The starting design is a nanobody modelled against the polymerase nucleotidyl transferase domain-containing protein of a Flavobacteriales bacterium.

Target sequence: MGSLADILAALRRERARLFDQYGLKSMAVFGSATRDDFRPESDVDIMVEFEPGADFDYFDLLLDLQKIVQREVDLVMRTAVKPHYMEFIQKDLKYV

Starting nanobody: EVQLVESGGGLVQAGGSLRLSCVASGITRRLNSMAWYRQPPGNERDWVATIIGSYTFYADSVKGRFTVSRDNAKNTLYLQMNSLEPEDTATYYCWDDYSEIWGQGTLVTVSS

Numbering runs sequentially along each chain. CDR1 lies against the target's helical residues Tyr58 and Phe59, CDR2 spans a largely hydrophobic patch including target Phe30, Val76, Tyr85 and Ile89, and CDR3 rests on target Met77 and Ala80. All structures and outcomes here are computer predictions, not measurements. Each mutant is made from, and compared with, the best design so far, called the current lead.

Problem: Binder Ser33 in CDR1 grazes target Ala80. What does arginine in its place do?

Solution: It is expected to hurt. No reliable pose emerges, perhaps because a long, charged side chain fits poorly here.

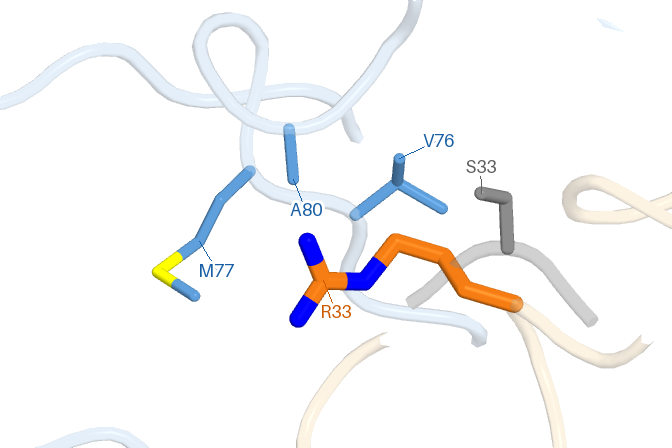
Arginine in place of Ser33 near target Val76, Met77 and Ala80, with the old side chain gray, the new one orange and target residues blue. Here and below, any dashes link polar atoms that lie close in one sampled model; the text counts only contacts that most of the models share.

Problem: In CDR2, Ile52 packs against target Val76, Val81, Tyr85 and Ile89, while Tyr55 touches target Phe30, Gly31 and Ile89 and hydrogen-bonds to Asp92. What about phenylalanine in place of Ile52 with valine in place of Tyr55?

Solution: The pair is predicted to be neutral. Phe52 trades target Tyr85 for Phe30 and Met47, and Val55 retains only Phe30. Gains and losses may cancel.

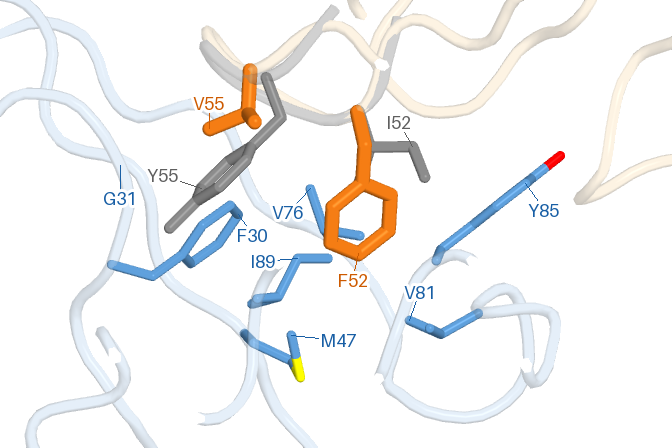
Phenylalanine in place of Ile52 and valine in place of Tyr55, with target Phe30, Met47, Val76 and Ile89.

Problem: Binder Ser54 hydrogen-bonds to target Asp45 and the Ser32 backbone, and CDR3's Tyr98 packs against target Met77 and Ala80. How does aspartate in place of both fare?

Solution: It is predicted to diminish binding sharply, leaving no dependable pose. Repulsion between Asp54 and target Asp45 is plausible, but this mutant cannot separate the two mutations.

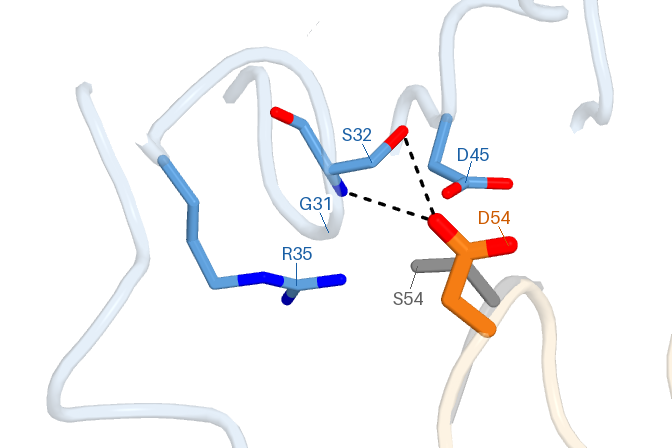
Aspartate in place of Ser54, with target Ser32, Arg35 and Asp45.

Problem: Binder Tyr55 combines packing with a hydrogen bond to target Asp92. What follows from arginine in its place?

Solution: Little change is expected. Arg55 forms a salt bridge with Asp92 but otherwise touches only target Phe30, so charge pairing may offset lost packing.

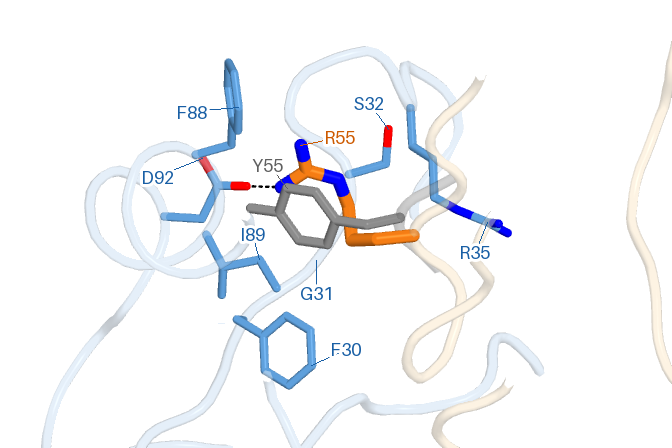
Arginine in place of Tyr55, with target Phe30, Ile89 and Asp92.

Problem: What about aspartate in place of binder Ser33, which brushes target Ala80?

Solution: This is computed to be unfavorable, and the pose is uncertain. Since both charges fare poorly, the position may lack room or tolerate charge badly.

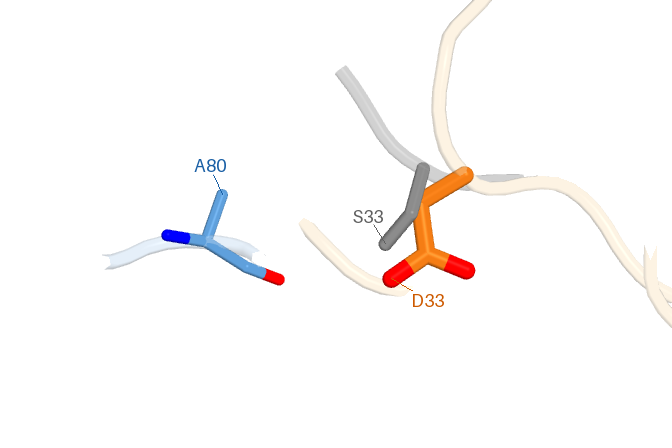
Aspartate in place of Ser33, with target Ala80.

Problem: Binder Arg29 in CDR1 packs against target Tyr58 and Phe59, and its backbone hydrogen-bonds to Tyr58. What does leucine in its place do?

Solution: The prediction is neutral. Leu29 makes no lasting contact, but binder Arg30 shifts from target Tyr58 to Leu62 and binder Tyr98 picks up Tyr58, possibly compensating.

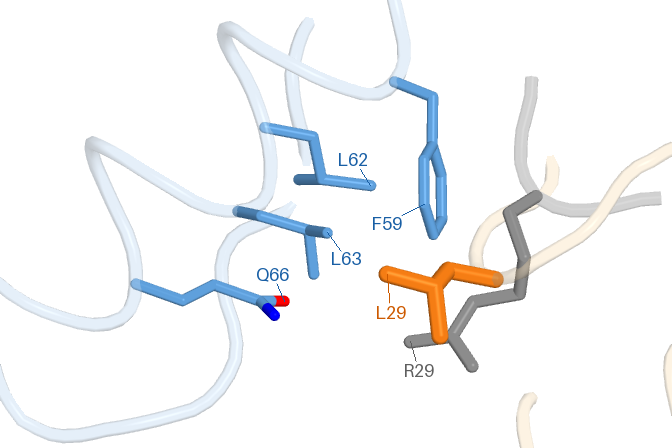
Leucine in place of Arg29 near target Phe59, Leu62 and Leu63, with the old binder overlaid on the new pose.

Problem: Binder Arg30 only packs against target Tyr58. How does glutamine in its place fare?

Solution: It is predicted to boost binding greatly, and the mutant becomes the current lead. Gln30 packs against target Tyr58 and Leu62 and hydrogen-bonds to Tyr58 and the backbone of Val73 and Leu75. Binder Asn32 also gains a bond to the Leu75 backbone. An amide both donates and accepts hydrogen bonds, which probably suits this exposed strand edge.

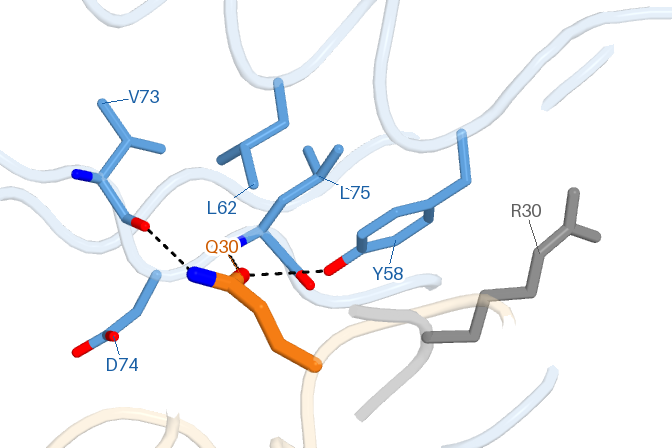
Glutamine in place of Arg30, with target Tyr58, Leu62, Val73 and Leu75.

Problem: Binder Arg29 now packs against target Tyr58, while Gly53 in CDR2 scarcely reaches target Asp45, Asp74 and Val76. What about histidine in place of Arg29 with alanine in place of Gly53?

Solution: The pair is expected to help, and both mutations enter the current lead. His29 keeps the Tyr58 contact, and Ala53 packs against target Phe30 and Asp45, though binder Asn32 and Ser33 lose some contacts. The added methyl may fill a gap, but neither mutation can be credited alone.

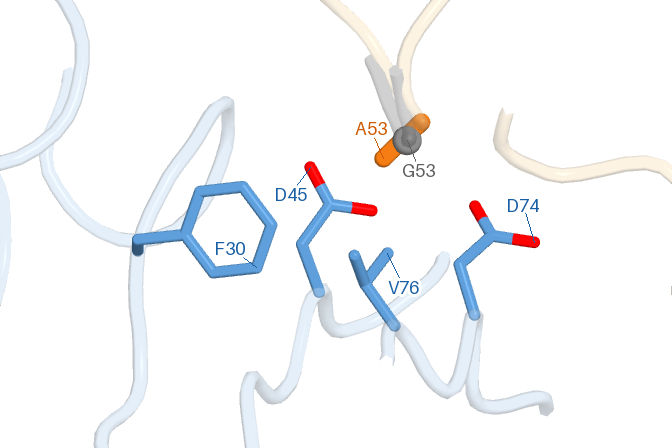
Alanine in place of Gly53, with target Phe30, Asp45, Asp74 and Val76.

Problem: Binder Tyr98 packs against target Met77 and Ala80 and now hydrogen-bonds to the backbone of Leu75 and Met77. What does aspartate in its place do?

Solution: It is predicted to be deleterious. Asp98 hardly reaches Met77 and Ala80, and seems too short to replace the ring's packing or the backbone bonds.

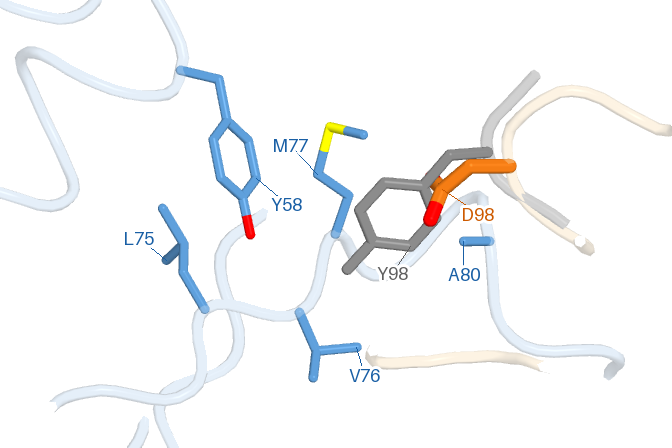
Aspartate in place of Tyr98, with target Leu75, Met77 and Ala80.

Problem: Binder Asn32 touches target Asp74 and bonds to the Leu75 backbone, while Thr50 in CDR2 packs against and hydrogen-bonds to target Tyr85. What about tyrosine in place of Asn32 with proline in place of Thr50?

Solution: Together they are expected to hurt. Tyr32 packs against target Tyr58, Val76, Met77 and Ala80, and Pro50 still touches Tyr85, but both positions lose their hydrogen bonds, as does the binder's Gln30 backbone. The extra packing apparently cannot make up for this, though either mutation could be responsible.

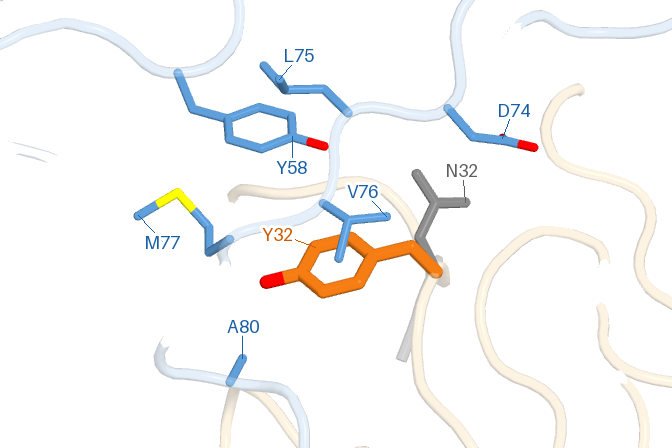
Tyrosine in place of Asn32, with target Tyr58, Val76, Met77 and Ala80.

Problem: Binder His29 rests on target Tyr58, and binder Tyr55 lies against target Phe30, Gly31, Ile89 and Asp92. How does phenylalanine in place of His29 fare with tryptophan in place of Tyr55?

Solution: The combination is computed to be unfavorable. Phe29 keeps Tyr58, while Trp55 trades Gly31 for target Phe88 and retains the Asp92 hydrogen bond. These contacts do not explain the decline.

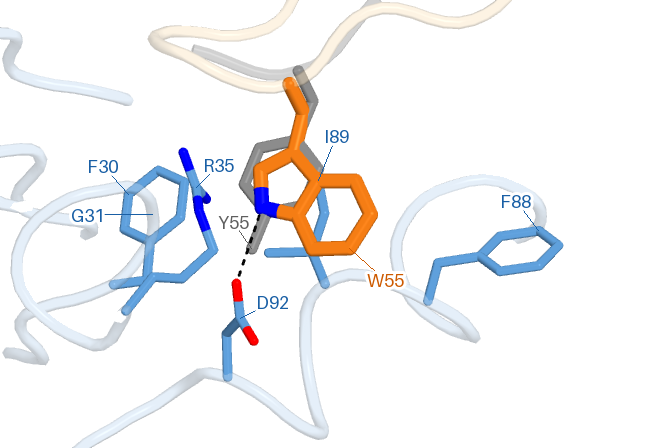
Tryptophan in place of Tyr55, with target Phe30, Phe88, Ile89 and Asp92.

Problem: Binder Asn32 sits against target Asp74 and bonds to the Leu75 backbone. What follows from aspartate in its place?

Solution: Predicted binding diminishes steeply. Asp32 keeps that bond and adds one to target Tyr58, but puts a negative charge beside Asp74, and binder Gln30 loses its bonds to the target backbone. Repulsion probably unsettles the loop.

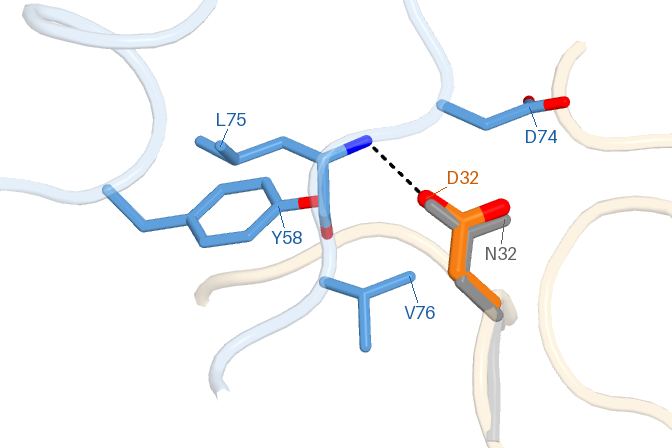
Aspartate in place of Asn32, with target Tyr58, Asp74 and Leu75.

Problem: What about threonine in place of binder Asn32, at the same contact with target Asp74 and Leu75?

Solution: It is predicted to be beneficial and joins the current lead. Thr32 keeps both interactions and also packs against Leu75. A compact, uncharged side chain with a hydroxyl and a methyl appears to fit the strand well.

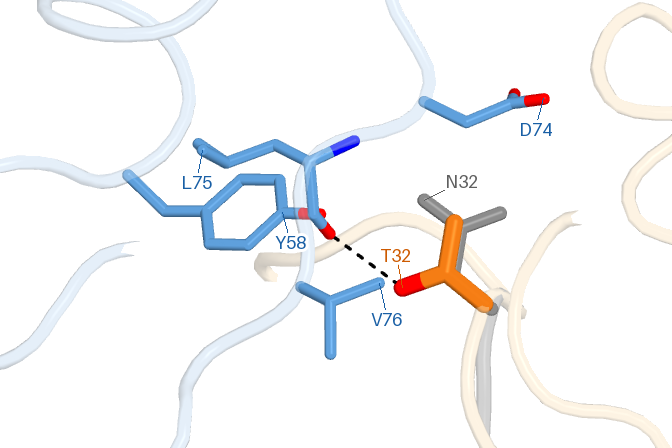
Threonine in place of Asn32, with target Asp74, Leu75 and Val76.

Problem: Binder His29 packs against target Tyr58. What does leucine in its place do?

Solution: It is expected to hurt badly. Leu29 finds no stable contact, and binder Gln30 loses its packing and a hydrogen bond with Tyr58, plus its bond to target Leu75. Leucine was neutral beside Arg30, so position 29 may matter chiefly by supporting Gln30.

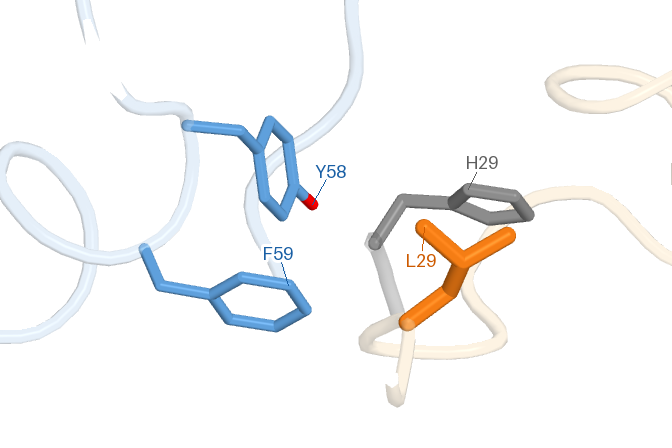
Leucine in place of His29, with target Tyr58 and Phe59.

Problem: Binder Gln30 packs against target Tyr58 and Leu62 and hydrogen-bonds to Tyr58, Val73 and Leu75. How does tyrosine in its place fare?

Solution: The change is computed to be strongly unfavorable. Tyr30 packs against target Tyr58, Phe59 and Leu62 but makes none of those bonds, suggesting that packing alone is insufficient here.

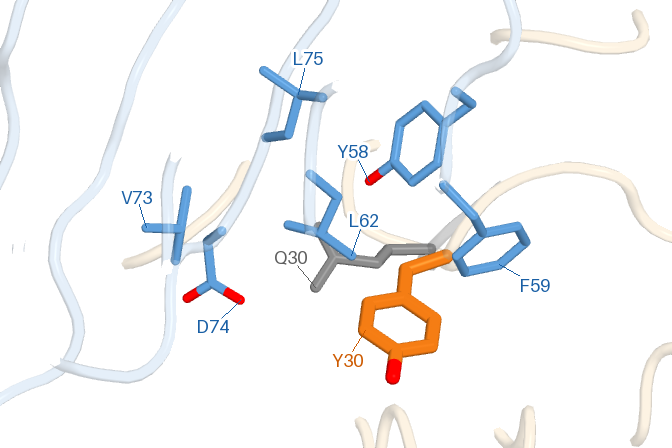
Tyrosine in place of Gln30, with target Tyr58, Phe59, Leu62, Val73 and Leu75.

Problem: Binder Ser33 only skims target Ala80. What about glycine in its place?

Solution: It is predicted to be highly deleterious. Gly33 has no persistent contact, and in CDR3, Asp97 loses a salt bridge to target Lys82 while Tyr98 loses its bonds to the target backbone. Serine may help organize the nearby loops, a role that neither flexible glycine nor the larger, charged residues seem to fill.

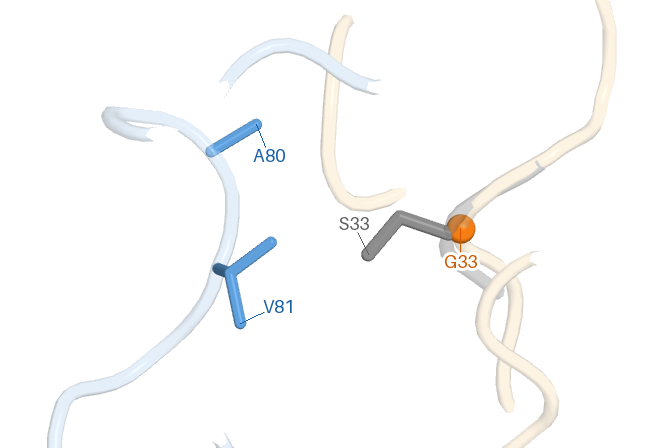
Glycine in place of Ser33, with target Ala80 and Val81.

The best design carries histidine in place of Arg29, glutamine in place of Arg30, threonine in place of Asn32 and alanine in place of Gly53. It has a confidently modelled interface and is predicted to bind far better than the start.

Final nanobody: EVQLVESGGGLVQAGGSLRLSCVASGITHQLTSMAWYRQPPGNERDWVATIIASYTFYADSVKGRFTVSRDNAKNTLYLQMNSLEPEDTATYYCWDDYSEIWGQGTLVTVSS

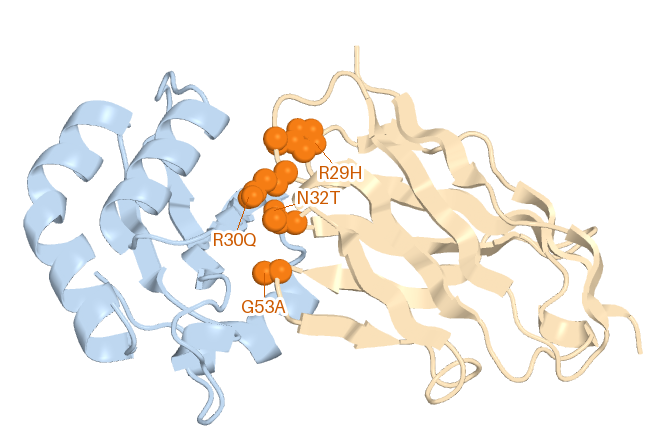
The whole final complex, with the target pale blue, the binder pale orange and side chains that differ from the start as orange spheres.

For this target, the predictions favor uncharged hydrogen-bonding side chains along the strand from Val73 to Met77: glutamine at binder position 30, threonine at 32 and tyrosine at 98. They also favor histidine over leucine at 29, against target Tyr58, and keeping serine at 33.

In CDR2, binder Ile52, Ala53, Tyr55 and Phe57 cover the hydrophobic patch, while Thr50 and Ser54 supply hydrogen bonds. Position 55 tolerates arginine, which pairs with target Asp92. Binder Arg70 and Asp97 form salt bridges with target Asp74 and Lys82, though neither was varied.

The predictions argue against negative charge beside target Asp74 and possibly Asp45, aspartate at binder position 98, charge or glycine at 33, and aromatic bulk that costs hydrogen bonds to the target's strand.